The target is a BolA family transcriptional regulator from Alphaproteobacteria.

Target sequence: MNESTIYKKLNNFFEPEHLQVINDSEKHRGHAGSPNTGNSHFSIVIKSKRLCSINKVASQRLIYNVLKDEMKNSIHALSIKILT

Starting antibody Fv, numbered sequentially along each chain: VH: EVQLVQSGAEVKKPGESLKISCKGSGYNATEGSIGWVRQMPGKGLEWMGIIIPILGVSRYSPSFQGQVTISADKSITTAYLQWSSLKASDTAMYYCARLKQIIRKLLIYWGQGTLVTVSS VL: DIVMTQTPLSSPVTLGQPASISCRSSQSPDDDDDYIFLSWLQQRPGQPPRLLIYKASTRASGVPDRFSGSGAGTDFTLKISRVEAEDVGVYYCMQTFLYLATFGGGTKVEIK

Backbone model:
């Protein structure tokens, strides 16, 4: 499951105090141009010391970089909430 | 101190609607998620689904998909479990639970339960 | 779908004697994953469940050391080294991953 892969990578890299990963692809199913695999749209809530020491733009870039393979191959949209 | 306080017991008839609540306190609501568990009389525990209130996203176990609605209020401190048309087989104790993962640690906090009785 | 099978269904035990409860999962979590938890819950009569053990062997806060968990792969065990009167209740294994949970059928521990 892409949720499992995303969770594992973020958990290992950031060692977060809080991490939630949820597949919300069902809310976006049937949209023109959207994959209908059920693994294309994800939401993340994350709290990590490594993220609170850098600005929001840098934090999002770091998260995208950790997930670069998934962003390239399977993730269509990624929503990120960084908690402080 | 973390507390989950559920709404009171309900006695209903088949076909009626019902919405029960679970109000959380004593924790950062933005880090909260609320799951719902059913326990039919004399039976074991069944996971129904979960809501992540800060995201407004709910997910259900397959046997409960389409059978109930899990939601939260705008303040994200109260979660709801709702039926549009109750059946006698919905008679059960319903627990809410907060699951939190803190760096290699799992915490689960439980509500006191809401007994729902559905009978003709 | 993951099925959690507990044995025995009922475990009558003499006070002060050990109890052992087994749980088998139909699917093994990946061994190098820190995010799939096998947990044990206790439900005393008339009470909500209580977390005893998570990550197969880690006791939750406030849980006495007479409770221990072990196992890996698909086979897990909860042991109570010396059963006390307050240990009467139903014990559930539970597998959690992200927003999903699956419970075993439960094992009733009672004093004979």
């Amino acid at each position: 499951m892409n949720e499992s892969t995303i969770y594992k990578k973020l958990n290992n890299f950031f060692e977060p105090e809080h991490l939630q990963v949820i597949n919300d692809s069902e809310k976006h199913r049937g949209h023109a141009g959207s994959p209908n695999t059920g693994n294309s749209h994800f939401s993340i809530v994350i709290k990590s010391k490594r993220l609170c020491s850098i600005n929001k733009v840098a934090s999002q870039r770091l998260i995208y970089n950790v997930l670069k393979d998934e962003m390239k191959n399977s993730i269509h949209a990624l929503s990120i909430k960084i908690l402080t | 101190e973390v507390q989950l306080v559920q709404s009171g017991a309900e006695v209903k008839k088949p076909g009626e609607s019902l919405k029960i609540s679970c109000k959380g306190s004593g924790y950062n609501a933005t880090e909260g998620s609320i799951g719902w568990v059913r326990q039919m009389p004399g039976k074991g525990l069944e996971w129904m689904g979960i809501i992540i209130p800060i995201l407004g996203v709910s997910r259900y176990s397959p046997s409960f998909q389409g059978q109930v609605t899990i939601s939260a209020d705008k303040s994200i401190t109260t979660a709801y479990l709702q039926w549009s048309s109750l059946k006698a087989s919905d008679t059960a104790m319903y627990y809410c639970a907060r699951l939190k993962q803190i760096i290699r640690k799992l915490l689960i906090y439980w509500g006191q339960g809401t007994l729902v009785t559905v009978s003709s | 779908d993951i099925v959690m099978t507990q044995t025995p269904l009922s475990s009558p035990v003499t006070l002060g004697q050990p109890a052992s409860i087994s749980c088998r999962s139909s699917q093994s979590p990946d061994d190098d994953d820190d995010y799939i938890f096998l947990s044990w819950l206790q439900q005393r009569p008339g009470q909500p469940p209580r977390l005893l053990i998570y990550k197969a062997s880690t006791r939750a806060s406030g849980v006495p050391d007479r409770f221990s968990g072990s196992g890996a792969g698909t086979d897990f065990t909860l042991k109570i080294s010396r059963v006390e009167a307050e240990d009467v209740g139903v014990y559930y294994c539970m597998q959690t991953f992200l927003y999903l949970a699956t419970f075993g059928g439960g094992t009733k521990v009672e004093i004979k």

All structures and binding outcomes here are computational predictions, not experimental measurements.

## Mutant 1

With VH I52→L, binding is expected to stay level with the starting design, which remains the running best. Either isomer at this CDR-H2 position rests against target Q20 and I22, suggesting some tolerance of hydrophobic shape.

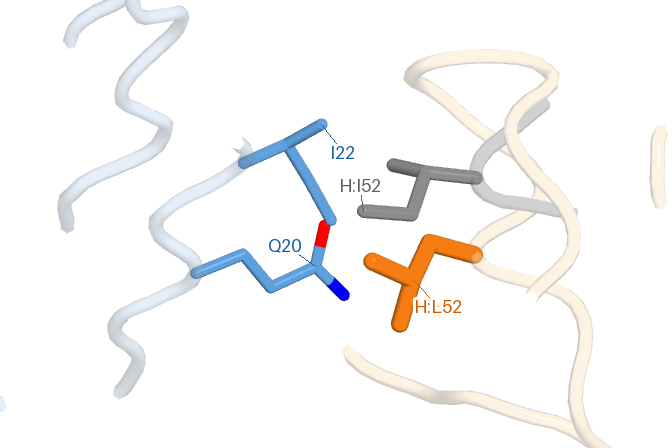
VH I52→L beside target Q20 and I22, with the old side chain gray, the new one orange and target residues blue. The close-ups each come from a single predicted structure, whose polar contacts are dashed; the text follows the consensus of the predictions, so the two can differ.

## Mutant 2

VH T30→E is predicted to engage the target more strongly and becomes the running best. In CDR-H1, threonine only grazes target V45 and L83, whereas glutamate settles against L83, a contact that VH E31 gives up. The longer reach may help, as may a negative charge near target K47 and K81.

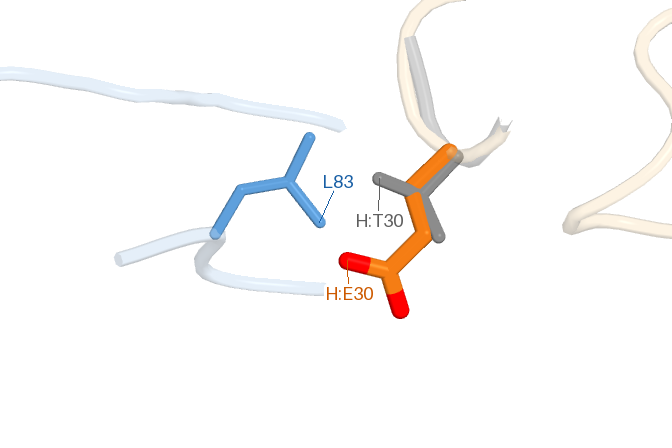
VH T30→E beside target L83.

## Mutant 3

With VH I52→E/VL L98→D in place, the binder is predicted to fall far below the running best. The original residues contact target Q20 and I22 (VH I52) and E3 and Y7 (VL L98), but the mutant cannot be placed reliably. Burying carboxylates is probably costly, though neither mutation is tested alone.

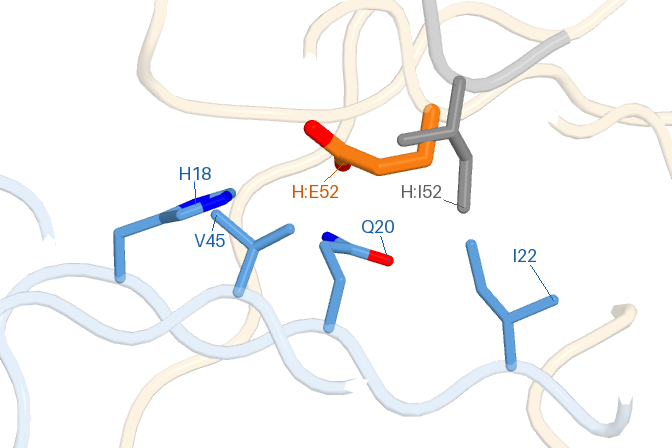
VH I52→E with target H18, Q20, I22 and V45.

## Mutant 4

VL Y35→I is expected to leave binding about the same and is not retained. The CDR-L1 tyrosine lies against target Y7, K8 and N11 and hydrogen-bonds to N12. Isoleucine covers S4, Y7 and K8 on the same helix, and a new salt bridge from VL D32 to target K8 may help offset the lost bond.

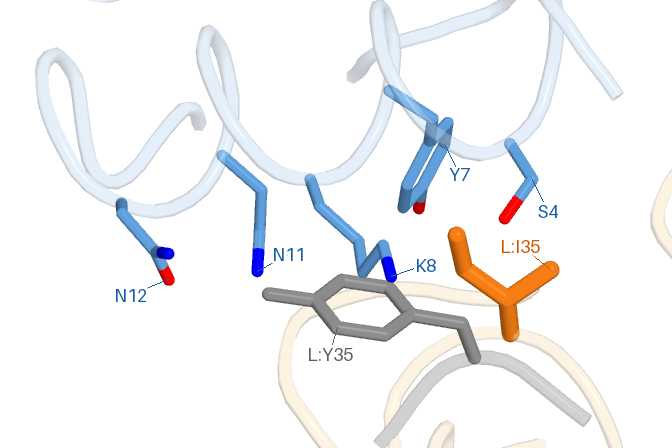
VL Y35→I with target S4, Y7, K8, N11 and N12.

## Mutant 5

VH L55→D severely undermines the predicted interaction. The CDR-H2 leucine sits on target strand residues S43 and V45, while aspartate yields no dependable binding geometry. This patch probably cannot compensate for stripping water from a charged group.

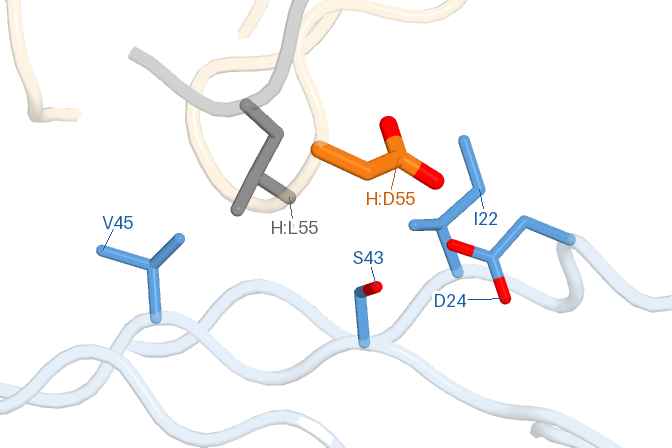
VH L55→D superimposed on the earlier design's pose, with target I22, D24, S43 and V45.

## Mutant 6

VL Y35→N looks like a step backward in predicted binding. Asparagine sustains none of tyrosine's contacts with target Y7, K8, N11 and N12. Since isoleucine is tolerated, nonpolar bulk against this helix seems to matter more than hydrogen-bonding capacity.

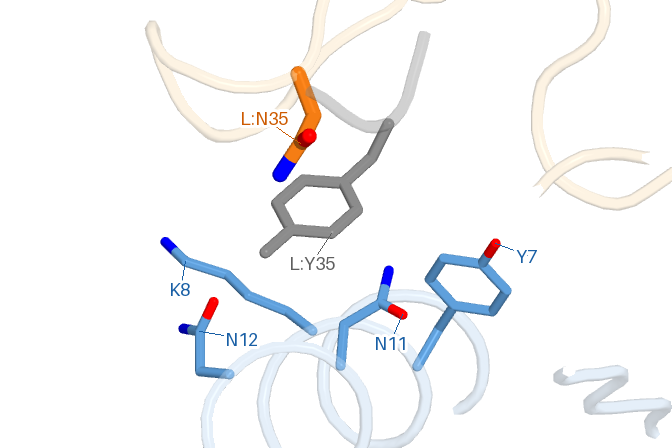
VL Y35→N with target Y7, K8, N11 and N12.

## Mutant 7

Once VH I103→L is introduced, binding is expected to stay level, and the running best is unchanged. This CDR-H3 residue trades packing against target E15 for a glancing contact with N11, suggesting that the E15 contact contributes little.

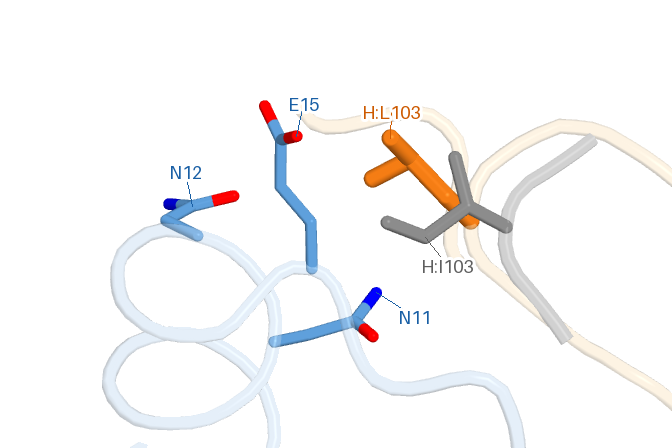
VH I103→L with target N11, N12 and E15.

## Mutant 8

VL L38→M is predicted to bind about as strongly as the running best and is not kept. Neither side chain at this CDR-L1 position makes lasting contact with the target, consistent with a neutral exchange.

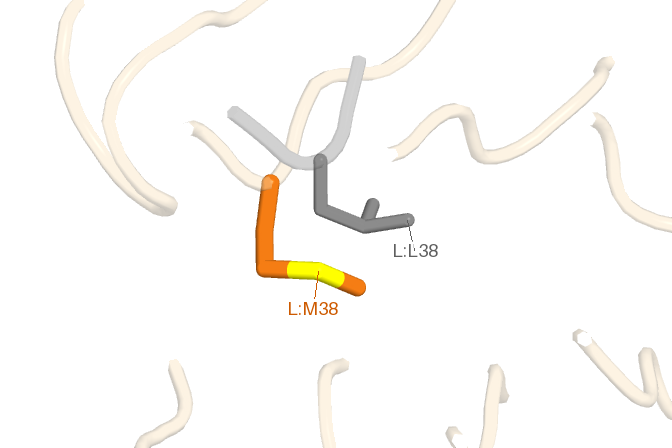
VL L38→M, with no target residue near enough to show.

## Mutant 9

With VL Y99→F in place, the binder is predicted to underperform the running best. Both CDR-L3 rings lie against target Q20, so the direct contacts do not explain the decline. The hydroxyl may have a polar role that is not evident in this structure.

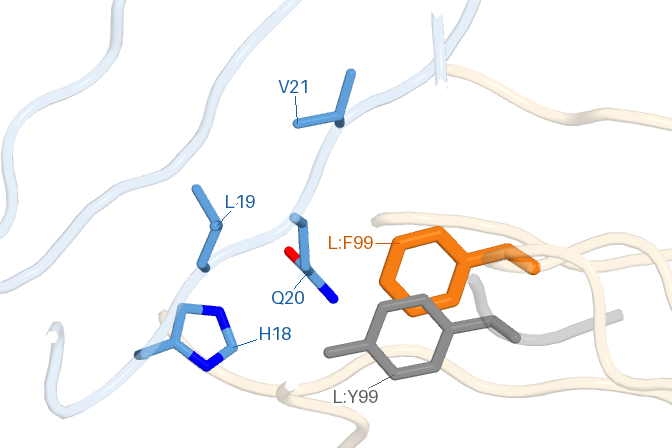
VL Y99→F with target H18, L19, Q20 and V21.

## Mutant 10

VH K100→N/I102→T is expected to improve binding greatly, and both CDR-H3 mutations are carried forward. Where lysine only brushes target E17, asparagine hydrogen-bonds to the E17 backbone and to H18. Threonine lightly touches target N11, P16 and H18, as well as the Y7 and E17 that isoleucine grazes. The VH I103 backbone also gains a hydrogen bond to target N11. Smaller polar residues may let the loop seat more closely, although this pair does not separate their contributions.

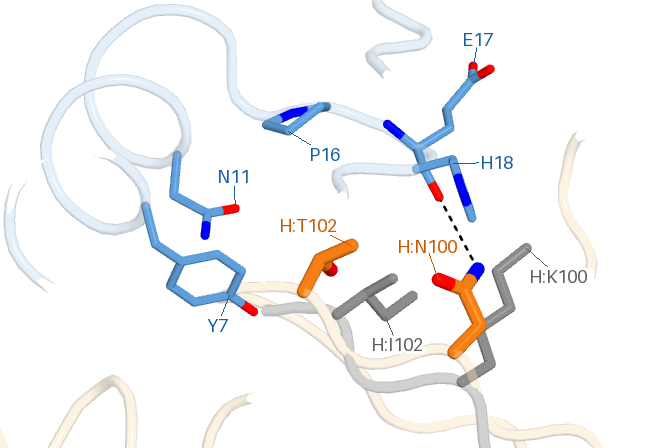
VH K100→N/I102→T with target Y7, N11, P16, E17 and H18.

## Mutant 11

VL L38→F weakens the modelled interaction. Neither residue has a stable target contact, but the hydrogen bond between the VH I103 backbone and target N11 disappears. Unlike flexible methionine, the bulky ring may disturb CDR-H3 indirectly.

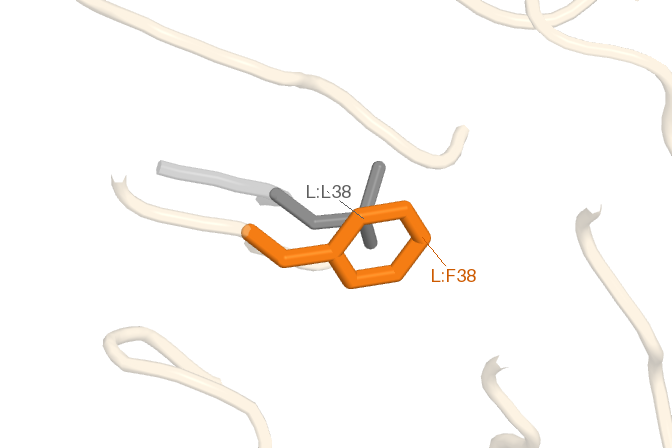
VL L38→F, with no target residue in range.

## Mutant 12

The reversion VH E30→T looks like a large setback in predicted binding. Both residues contact target L83, so that contact alone cannot explain it. Elsewhere, VL D32 and VL Y35 lose packing against target K8 and Y7, respectively. As in mutant 2, glutamate is favored, perhaps for its charge.

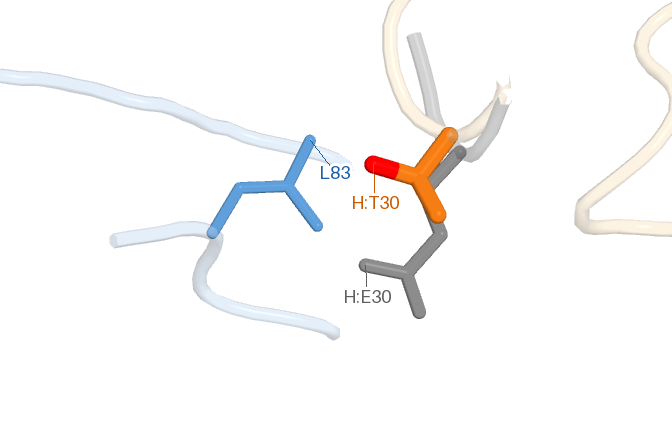
VH E30→T beside target L83.

## Mutant 13

With VH I54→V/N100→K, binding is expected to fall sharply relative to the running best. Valine preserves isoleucine's contacts with target V45 and K81, whereas lysine forfeits the hydrogen bonds to target E17 and H18. Those bonds offer the likelier explanation, but a cost from valine cannot be excluded.

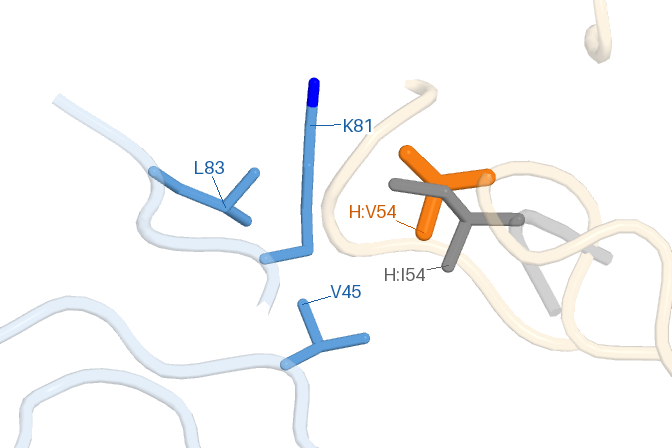
VH I54→V with target V45, K81 and L83.

## Mutant 14

VL L98→T/Y99→F is predicted to engage the target far less strongly than the running best. Threonine loses leucine's contacts with target E3, S4 and Y7. Phenylalanine still meets target I22 but lacks the hydrogen bonds that tyrosine now makes to Q20 and the V21 backbone. Both losses plausibly contribute.

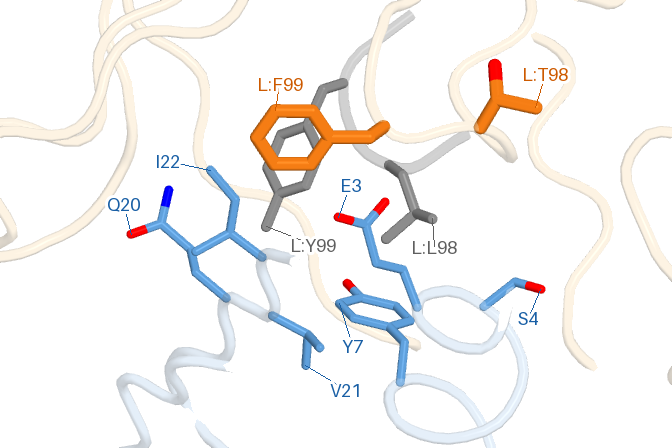
VL L98→T/Y99→F with target E3, S4, Y7, Q20, V21 and I22.

## Mutant 15

Carrying VH I54→E/R59→Q, the binder is predicted to trail the running best by a wide margin. Isoleucine contacts target V45 and K81, while arginine forms a salt bridge with target E3 and a hydrogen bond to the N23 backbone. No reliable complex emerges for the mutant, possibly because nonpolar packing and a charge pair are removed together.

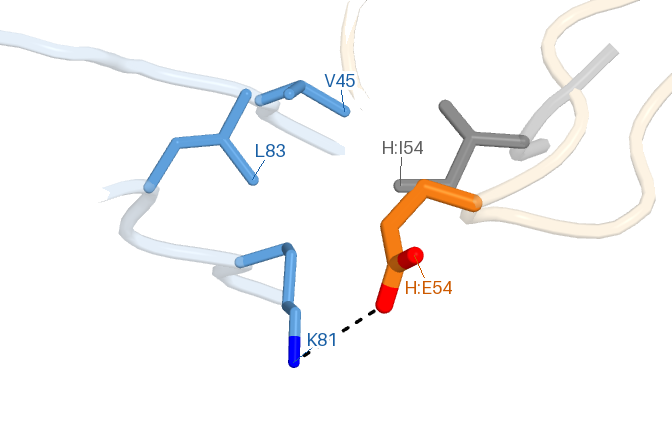
VH I54→E with target V45, K81 and L83.

## Mutant 16

VH N100→S is expected to weaken binding. The hydrogen bonds to target E17 and H18 vanish, as does the one from the VH I103 backbone to target N11. Serine is probably too short to replace the amide, and this single mutation supports a specific role for asparagine.

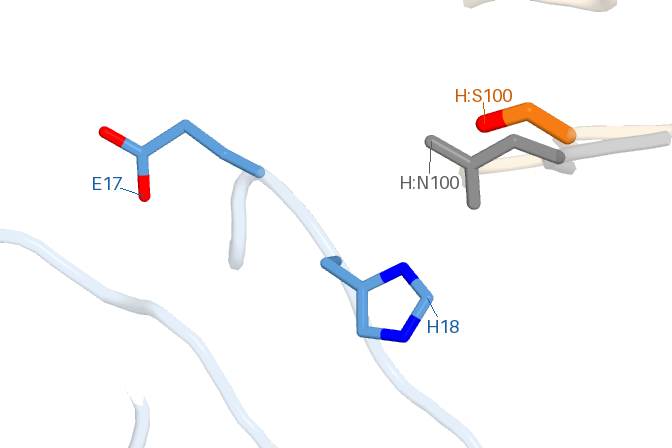
VH N100→S with target E17 and H18.

## Mutant 17

VL L100→Q reinforces the predicted interaction and joins the running best. Neither residue at this CDR-L3 position touches the target consistently, and no contacts change elsewhere, leaving the gain unexplained.

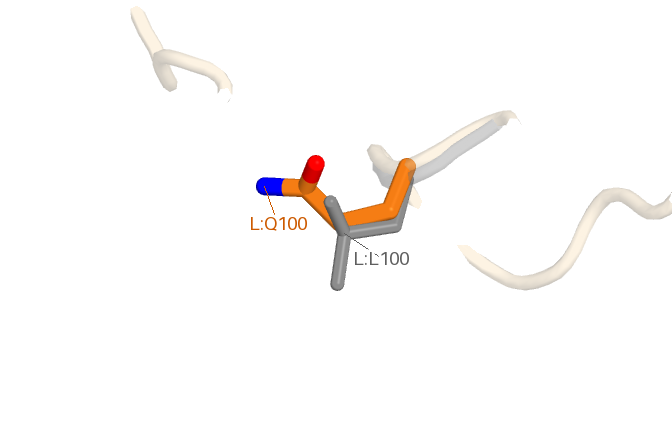
VL L100→Q, with no target residue close enough to draw.

## Mutant 18

VL L98→N looks like a major step backward in predicted binding. Asparagine keeps the contact with target Y7 and adds packing and a backbone hydrogen bond at V21, but leaves E3 and S4. VH R59 switches its salt bridge from target E3 to D24, and VH N100 loses its bond to target E17. The new contacts apparently cannot replace leucine's fit against the helix.

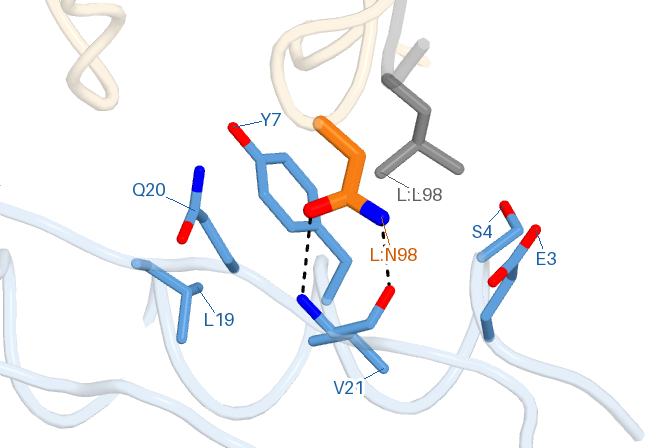
VL L98→N with target E3, S4, Y7, L19, Q20 and V21.

## Overall best design

The best design combines VH T30→E/K100→N/I102→T with VL L100→Q. It is predicted to bind far better than the starting design, with moderate confidence in the modelled interface.

Final sequence: VH: EVQLVQSGAEVKKPGESLKISCKGSGYNAEEGSIGWVRQMPGKGLEWMGIIIPILGVSRYSPSFQGQVTISADKSITTAYLQWSSLKASDTAMYYCARLNQTIRKLLIYWGQGTLVTVSS VL: DIVMTQTPLSSPVTLGQPASISCRSSQSPDDDDDYIFLSWLQQRPGQPPRLLIYKASTRASGVPDRFSGSGAGTDFTLKISRVEAEDVGVYYCMQTFLYQATFGGGTKVEIK

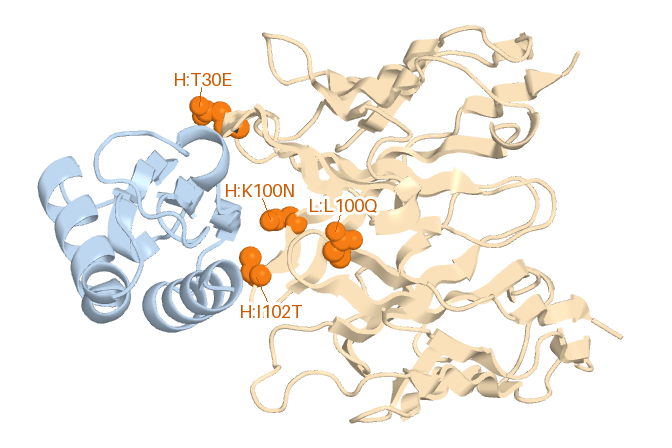
The final complex, with the target pale blue, the binder pale orange and side chains that differ from the start as orange spheres.

## What the predictions favor

On the target strands, the predictions favor aliphatic side chains at VH 52, 54 and 55, covering target Q20, I22, S43, V45 and K81. Nearby, glutamate is preferred to threonine at VH 30. Along the target helix, they favor leucine at VL 98 and nonpolar bulk, either tyrosine or isoleucine, at VL 35.

The best-supported polar contacts come from VH N100, bonding to target E17 and H18, and VL Y99, bonding to target Q20 and V21. Modelled salt bridges also join VH E31, VH R59, VH R104 and VL D32 to target K47, E3, E15 and K8, respectively, though none is tested in isolation. Away from direct contact, glutamine is preferred to leucine at VL 100.

The predictions disfavor acidic residues in the hydrophobic CDR-H2 patch, most clearly at VH 55, and small polar residues at VL 35 or 98. They also argue against phenylalanine at VL 38 or 99 and against giving up the asparagine at VH 100.